The target is L-ornithine N(alpha)-acyltransferase from Betaproteobacteria: MQEQIRQLNSRVRDTPGYRLDFACGEEEIREVQRLRYQVFAAELGARSSCRIPGHDSDLYDHYCEHLVVRAGTSQGIVGACRVLSPGAARQVGAYNAEGEFDLSSLENLRPQMIEVGRSCIHPDHSSDAVVTLLWAALAEYMVSRGCEHLIGCASIGMADGGHNAANLFQQLSPAQIAPIGFRVHPFDRLPYERLGNGAPVLMPPGIKSYLRAGAWVCSDLARNPGFNTAHMLLHLPLSRFNTGYALPSDQRRTEWRWT

The starting design is a 92-residue minibinder: MSRRDRAQLAILERLLIADAKRQNPDRGISRREERRLKRFARRIFEEGYEEVEEEEEEAESEEAESSRDEPSADERLARLVREFFRFFRGRR

Predicted structure:
């Protein structure tokens, strides 16, 4: 696994037009927060009573490392996610997901578990290249820090009353659902059994990328009434990471092995 | 209080305490200040976010007239509360 992840990062390092980095210092973190505001917090930004207009900020930001993708021409940040390390999670005393999910089944994983959140991509740069750079960097981060597990929360809109979220969850294959010993429970469960209507599902890009990376859905759907969204927790053991993520489709079938 | 509210209250308490310690890296914070932060977090869940936010906005306006660039402790707490509720949106 470790050598395969190094090979992946070697291949993606030369992605034309994009450069991977860590945001360092207050100004670069402000850049990340501006991108997040543009992508996420426009609805919440209407309350703009915060001191720094145009910025999506979160208390966890000070305890996270921020992976960024910069456009080569403008050098602006066009993709980002944040990583809460096991040590930082211990320092705060909680993962962000513990506000929505009971993580007791994952207790033994905490010393080696990172939490990823606030993943966003500028709409003009929403390509496989940026997503692939971020996943390759996350896998390398996990190897270099001895972290064997990644969790992240993904959201699905509920403007339709939750039918798409329920249909999506019900169409997950058994291979996409975590084993019973890794399952966690939302505090405020969406009763998806009664919301499915059999309609075709539009898979949100964020959930699709988690599943492509090798993650399991490890929770039932949680309600988030404030954003009017349903949330699910994704769990990616490093041993399951798809090191063929960066390869073109044809090359993935012929050149990549899981050994 | 629901299991969700208890879990979120615990996170808010931990985040407020952690932020206060970050602002005071050499000494940390006293037990009295810890208790104050926990009471503030609990008040939010008992009295409602909007009522607490309204009080903090009035205080911020009065302090802005003093021409200080650095936010007061109450202004910083108001930002932390707004960020917390924005993320979870779970008020009870």
């Amino acid at each position: 696994m470790q050598e395969q992840i190094r090979q992946l990062n070697s291949r993606v390092r030369d992605t034309p037009g994009y450069r991977l980095d860590f945001a360092c210092g207050e100004e670069e973190i402000r850049e990340v927060q501006r991108l997040r505001y543009q992508v996420f917090a426009a609805e919440l930004g209407a309350r703009s009573s915060c001191r720094i207009p145009g910025h999506d900020s979160d208390l966890y930001d000070h305890y996270c490392e921020h992976l960024v993708v910069r456009a080569g021409t403008s050098q602006g940040i066009v993709g980002a996610c944040r990583v809460l390390s096991p040590g930082a999670a211990r320092q705060v005393g909680a993962y962000n997901a513990e506000g929505e999910f009971d993580l007791s089944s994952l207790e033994n994983l905490r010393p080696q578990m990172i939490e990823v959140g606030r993943s966003c991509i500028h709409p003009d740069h929403s390509s496989d290249a940026v997503v692939t750079l971020l996943w390759a960097a996350l896998a390398e981060y996990m190897v270099s820090r001895g972290c064997e597990h990644l969790i992240g929360c993904a959201s699905i809109g509920m403007a339709d009353g939750g039918h798409n979220a329920a249909n999506l969850f019900q169409q997950l294959s058994p291979a996409q659902i975590a084993p019973i010993g890794f399952r966690v429970h939302p505090f405020d469960r969406l009763p998806y059994e009664r919301l499915g209507n059999g309609a075709p599902v539009l898979m949100p890009p964020g959930i699709k990328s988690y599943l492509r990376a090798g993650a399991w859905v490890c929770s039932d759907l949680a309600r988030n009434p404030g954003f009017n969204t349903a949330h699910m927790l994704l769990h990616l053991p490093l041993s399951r990471f798809n090191t063929g993520y960066a390869l073109p489709s044809d090359q993935r079938r012929t050149e990549w092995r899981w050994t | 209080m629901s299991r969700r509210d208890r879990a979120q209250l615990a996170i808010l308490e931990r985040l407020l305490i952690a932020d206060a310690k970050r602002q005071n890296p050499d000494r940390g914070i006293s037990r009295r200040e810890e208790r104050r932060l926990k009471r503030f977090a609990r008040r939010i869940f008992e009295e409602g976010y909007e009522e607490v936010e309204e009080e903090e906005e009035e205080a911020e306006s009065e302090e802005a007239e003093s021409s200080r660039d650095e936010p007061s402790a109450d202004e910083r707490l108001a930002r932390l509360v707004r960020e917390f509720f924005r993320f979870f949106r779970g008020r009870r």

All structures and outcomes here are computed, and none has been measured in an experiment.

The binder meets the target with two helices. Helix 1 runs from the target's Phe187, past Gly99 and Gly93, to His62 and Tyr63, setting binder Leu15 against target Leu59, Tyr60 and Val92. On helix 4, Leu80, Glu83, Phe87 and Phe88 rest against the target's Leu59, Asp58, Asn96 and Gly99, respectively. Every swap below is in the binder, and each design is built on and compared with the template, meaning the best design so far.

## Design 1: positions 8 and 14

Following Gln8 to Arg and Arg14 to Ser, predicted affinity decreases sharply. In the template, these helix 1 residues hydrogen-bond to the backbone of target Gly99 and Gly93, respectively. Serine may be too short to replace arginine, but the variant cannot be placed reliably and either swap could be responsible.

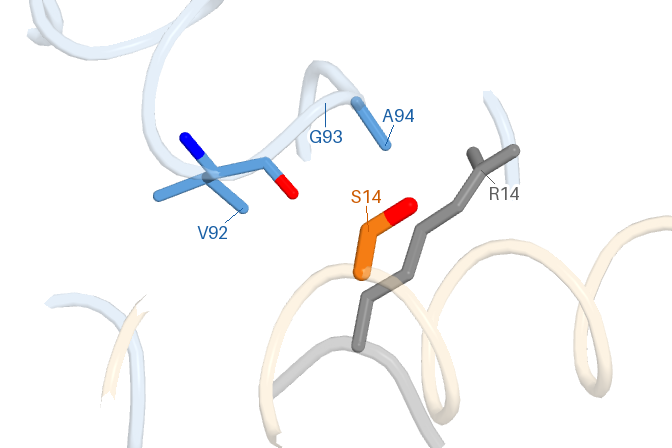
Arg14 to Ser near target Val92, Gly93 and Ala94, with the old side chain gray, the new one orange and target residues blue. Here and below, any dashes link polar atoms that lie close in one sampled model; the text follows the consensus of the predictions, so the two can differ.

## Design 2: positions 75 and 87

Glu75 to Asn with Phe87 to Gln seems to favor complex formation in the prediction. Both are on helix 4, where position 75 makes no lasting contact before or after. Phe87 lies against target Asn96 and Arg118, whereas Gln87 meets target Phe227 and forms a backbone hydrogen bond with Asn224. An amide may suit these largely polar surroundings better than a phenyl ring, though neither swap is tested alone. This design becomes the template.

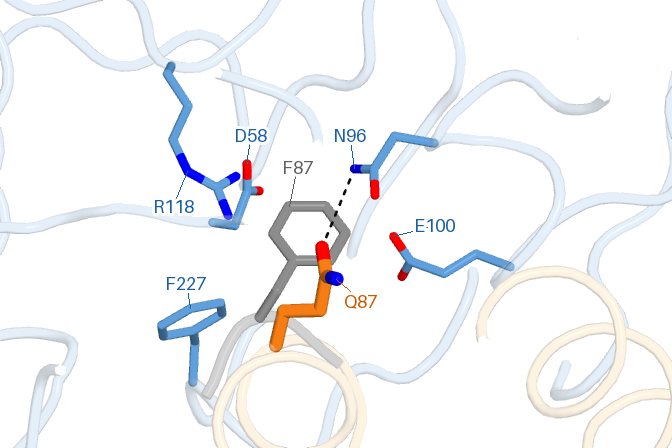
Phe87 to Gln among target Asp58, Asn96, Arg118 and Phe227.

## Design 3: positions 15 and 74

With Leu15 to Trp and Asp74 to Ala in place, the binder is expected to bind better. Trp15 keeps leucine's contacts with target Leu59 and Tyr60, while target Val92 passes to binder Ala18. The broad indole may cover this hydrophobic patch more fully. Position 74 on helix 4 stays off the interface, but could contribute indirectly. Both swaps are carried forward.

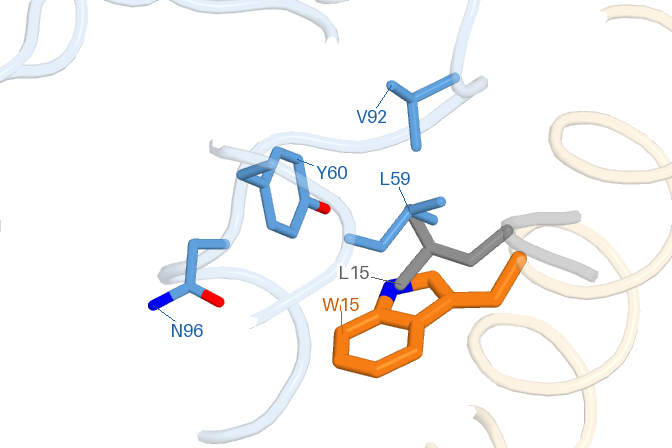
Leu15 to Trp beside target Leu59, Tyr60 and Val92.

## Design 4: positions 14 and 22

For the variant with Arg14 to His and Arg22 to Thr, modelled binding strength shrinks. The binder shifts, and His14 trades target Gly93 for hydrogen bonds with Tyr63, Gln91 and Val92. Thr22 loses arginine's hold on target His62 and Tyr63, probably for lack of reach. The new bonds apparently do not repay the losses.

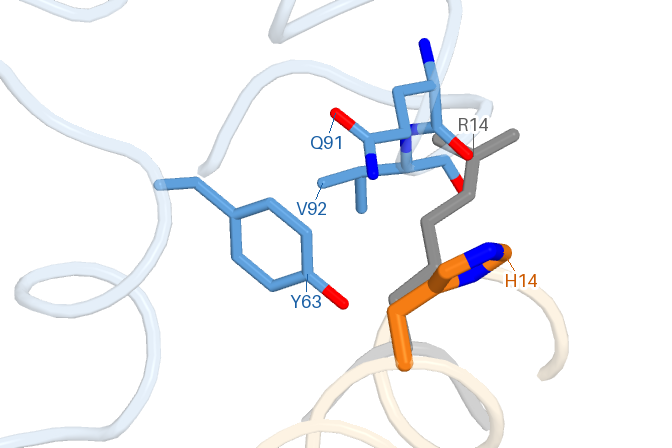
Arg14 to His near target Tyr63, Gln91 and Val92, with the old binder laid onto the new pose.

## Design 5: positions 4, 83 and 90

Carrying Arg4 to Asn, Glu83 to Leu and Gly90 to Ile, the binder is greatly impaired in predicted binding. In the template, Arg4 forms a salt bridge with target Asp188, Glu83 hydrogen-bonds to the backbone of target Leu59, and loop residue Gly90 only grazes target Gly226. No dependable complex emerges, but asparagine lacks the charge for that bridge and leucine's side chain cannot hydrogen-bond.

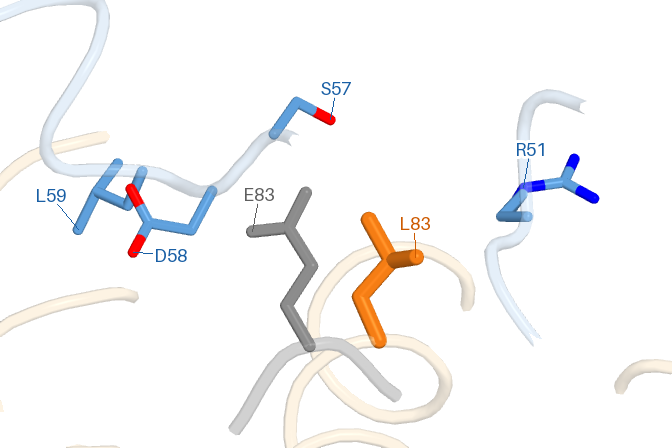
Glu83 to Leu, laid onto the template's pose near target Asp58 and Leu59.

## Design 6: positions 9, 30 and 82

Leu9 to Ala, Ser30 to Thr and Arg82 to Glu bring computed binding up. These positions, in helix 1, a loop and helix 4, have no persistent target contact in either form, so their contacts do not explain the gain. Elsewhere, binder Trp15 gains a hydrogen bond to target Tyr60 and binder Ile11 reaches target Ala94. All three swaps enter the template.

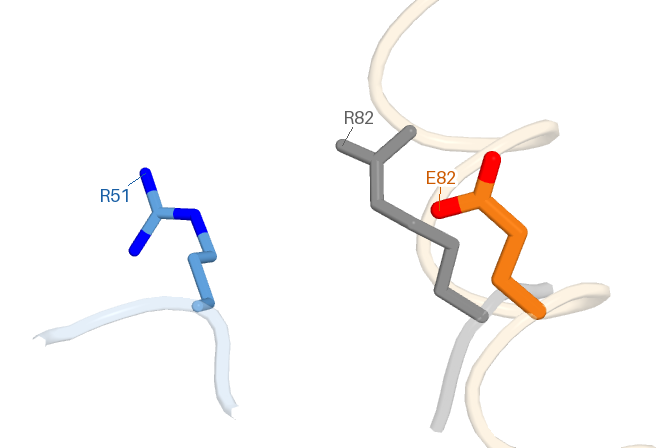
Arg82 to Glu, shown with target Arg51.

## Design 7: positions 14 and 88

After Arg14 to Phe and Phe88 to Glu, predicted affinity falls steeply, and the binder's placement is uncertain. A phenyl ring cannot reproduce Arg14's hydrogen bond to target Gly93. Phe88 rests on target Gly99 and Glu100, so glutamate there would remove an aromatic face and might repel the neighboring acid.

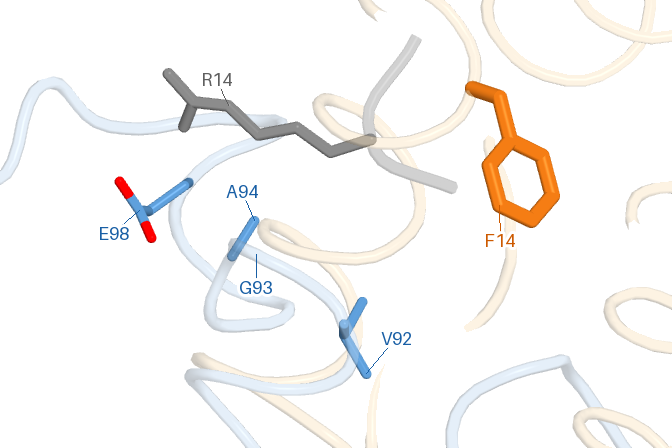
Arg14 to Phe, laid onto the template's pose near target Gly93 and Glu98.

## Design 8: positions 22 and 86

Arg22 to Lys with Arg86 to His is predicted to strongly disfavor complex formation. Lys22 still touches target Tyr63 but loses the hydrogen bond to His62, suggesting that charge alone may not replace arginine. On helix 4, His86 turns Arg86's glancing contacts into packing against target Arg47 and Phe227, with a hydrogen bond to the former's backbone. Meanwhile, binder Trp15 loses its bond to target Tyr60.

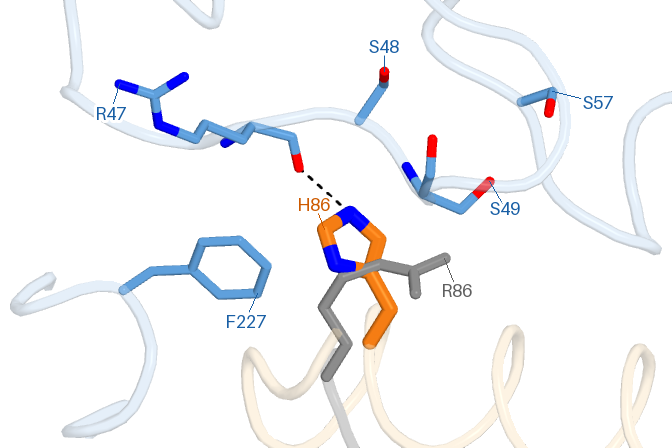
Arg86 to His beside target Arg47, Ser49 and Phe227.

## Design 9: positions 4 and 19

With Arg4 to Glu and Asp19 to Thr in place, the binder is expected to bind far worse. No trustworthy arrangement is found. Reversing the charge at position 4 plausibly turns attraction to target Asp188 into repulsion, while branched threonine could disturb helix 1 where Asp19 meets target Leu59.

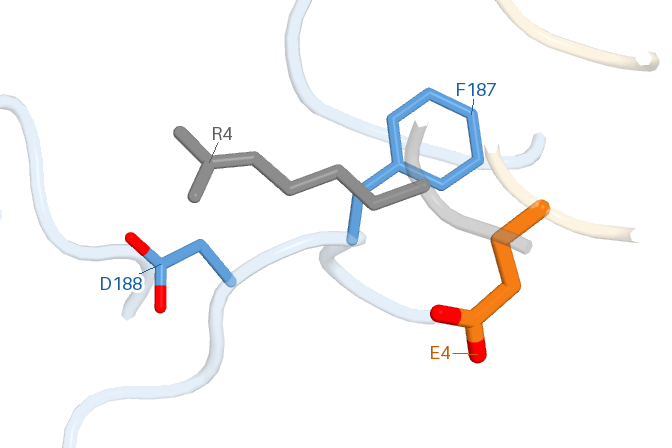
Arg4 to Glu, laid onto the template's pose near target Phe187 and Asp188.

## Design 10: positions 11, 15 and 22

For Ile11 to Trp, Trp15 to Val and Arg22 to Asn together, computed binding strength shrinks greatly. Trp11 leaves target Ala94 and bonds to the backbone of Tyr95, while Asn22 exchanges the bond to target His62 for bonds to Tyr63 and Gln91. Val15 retains target Leu59 but loses Tyr60 entirely. Bulk added one helical turn away does not appear to compensate.

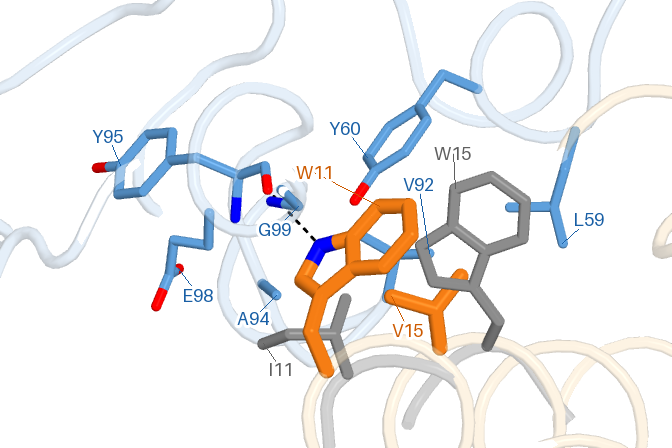
Ile11 to Trp and Trp15 to Val near target Leu59, Tyr60, Tyr95 and Glu98.

## Design 11: positions 15 and 87

Carrying Trp15 to Leu and Gln87 to Leu, the binder is heavily impaired in modelled binding, and it sits differently. Leu15 touches target Leu59, Tyr60 and Val92 but lacks tryptophan's hydrogen bond. Leu87 lies against target Asp58 and Tyr60, giving up glutamine's bonds to Asp58, Asn96 and Asn224. Nonpolar contact seems a poor substitute for this polar network.

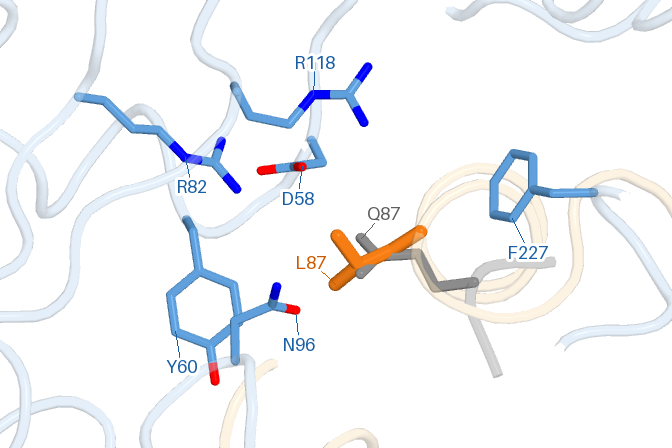
Gln87 to Leu among target Asp58, Tyr60 and Asn96.

## Design 12: positions 7, 83 and 88

Ala7 to Glu, Glu83 to Arg and Phe88 to Arg send predicted binding far down, leaving no reliable complex to inspect. Glutamate may crowd target Phe187 where Ala7 fits. The arginines look complementary to target Asp58 and Glu100, but they replace Glu83's bond to the target backbone and Phe88's aromatic packing, which may matter more.

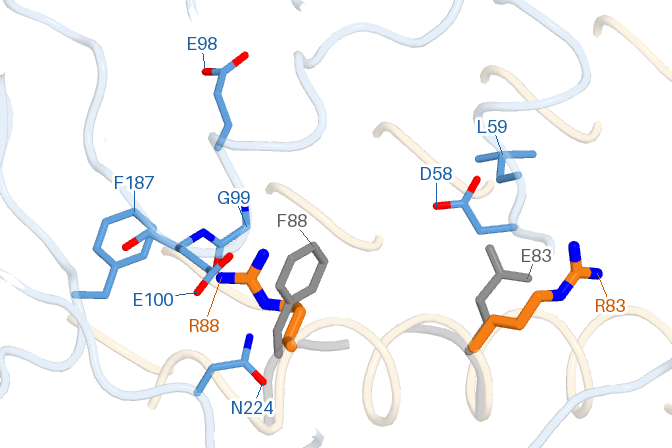
Glu83 to Arg and Phe88 to Arg, laid onto the template's pose near target Asp58, Leu59, Gly99 and Glu100.

## Design 13: positions 4, 18 and 88

Following Arg4 to Tyr, Ala18 to Leu and Phe88 to Met, expected affinity decreases sharply. The binder finds no convincing position, so the causes can only be inferred. Tyrosine cannot form the salt bridge to target Asp188, leucine may crowd target Val92, and methionine offers no flat ring to target Gly99.

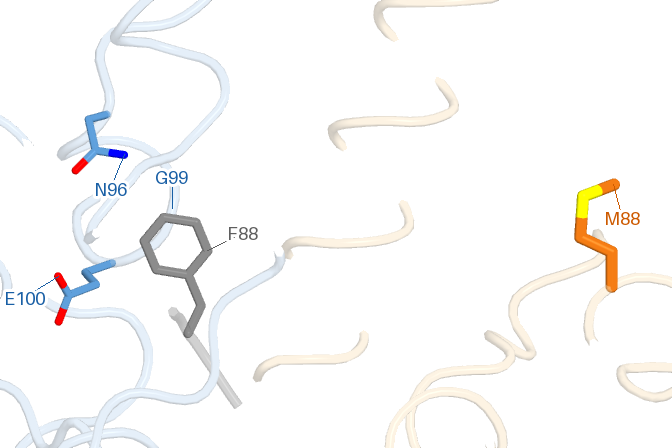
Phe88 to Met, laid onto the template's pose near target Asn96, Gly99 and Glu100.

## Design 14: positions 8, 15 and 87

Gln8 to Met, Trp15 to Tyr and Gln87 to His seem to disfavor the modelled complex. Met8 touches target Gly99 without glutamine's hydrogen bond, and Tyr15 keeps target Leu59 but leaves Tyr60 for Tyr63 and Val92. His87 preserves the bond to target Asn96 but not those to Asp58 and Asn224. The binder shifts and loses its Arg4 salt bridge, so weaker polar anchoring is a plausible cause.

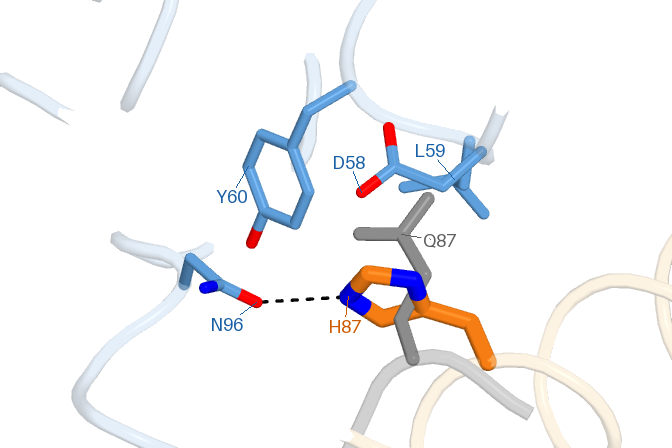
Gln87 to His near target Asp58, Tyr60 and Asn96, with the old binder laid onto the new pose.

## Design 15: positions 18 and 19

With Ala18 to Leu and Asp19 to Asn, the binder is predicted to bind much worse and cannot be positioned with confidence. Ala18 sits against target Val92 and makes a backbone hydrogen bond with Tyr63, a close approach that leucine may block. Removing the charge of Asp19, beside target Leu59, could also contribute.

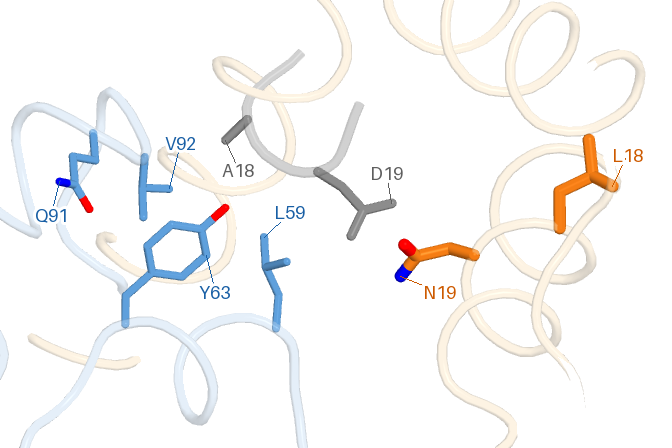
Ala18 to Leu and Asp19 to Asn, laid onto the template's pose near target Leu59, Tyr63 and Val92.

## What the target wants

Design 6 is the best overall, with predicted binding far better than the start. It carries Leu9 to Ala, Leu15 to Trp, Ser30 to Thr, Asp74 to Ala, Glu75 to Asn, Arg82 to Glu and Phe87 to Gln.

Its sequence is: MSRRDRAQAAILERWLIADAKRQNPDRGITRREERRLKRFARRIFEEGYEEVEEEEEEAESEEAESSRDEPSAANRLARLVEEFFRQFRGRR

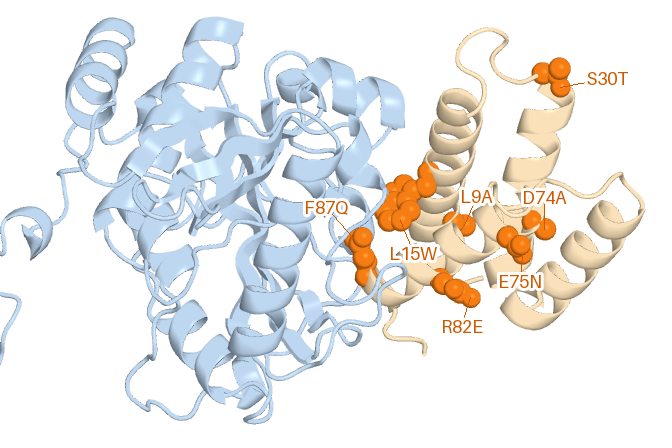
The final complex, with the target pale blue, the binder pale orange and side chains that differ from the start as orange spheres.

On helix 1, the predictions favor a large aromatic that can hydrogen-bond, Trp15, over target Leu59 and Tyr60. They favor a positive Arg4 beside target Asp188, and small Ala7 and Ala18 against target Phe187 and Val92. The long polar side chains of Gln8, Arg14 and Arg22 reach target Gly99, Gly93 and His62, respectively.

On helix 4, they favor an amide, Gln87, among target Asp58, Asn96 and Asn224, an acceptor, Glu83, at the backbone of target Leu59, and a flat ring, Phe88, over target Gly99.

Designs fare worse in prediction when they remove the positive charge at 4, enlarge 7 or 18, shrink 15, or replace the favored residues at 8, 14, 22, 83, 87 or 88, even when new contacts appear. Because the swaps always come in groups, each single-position preference remains an inference.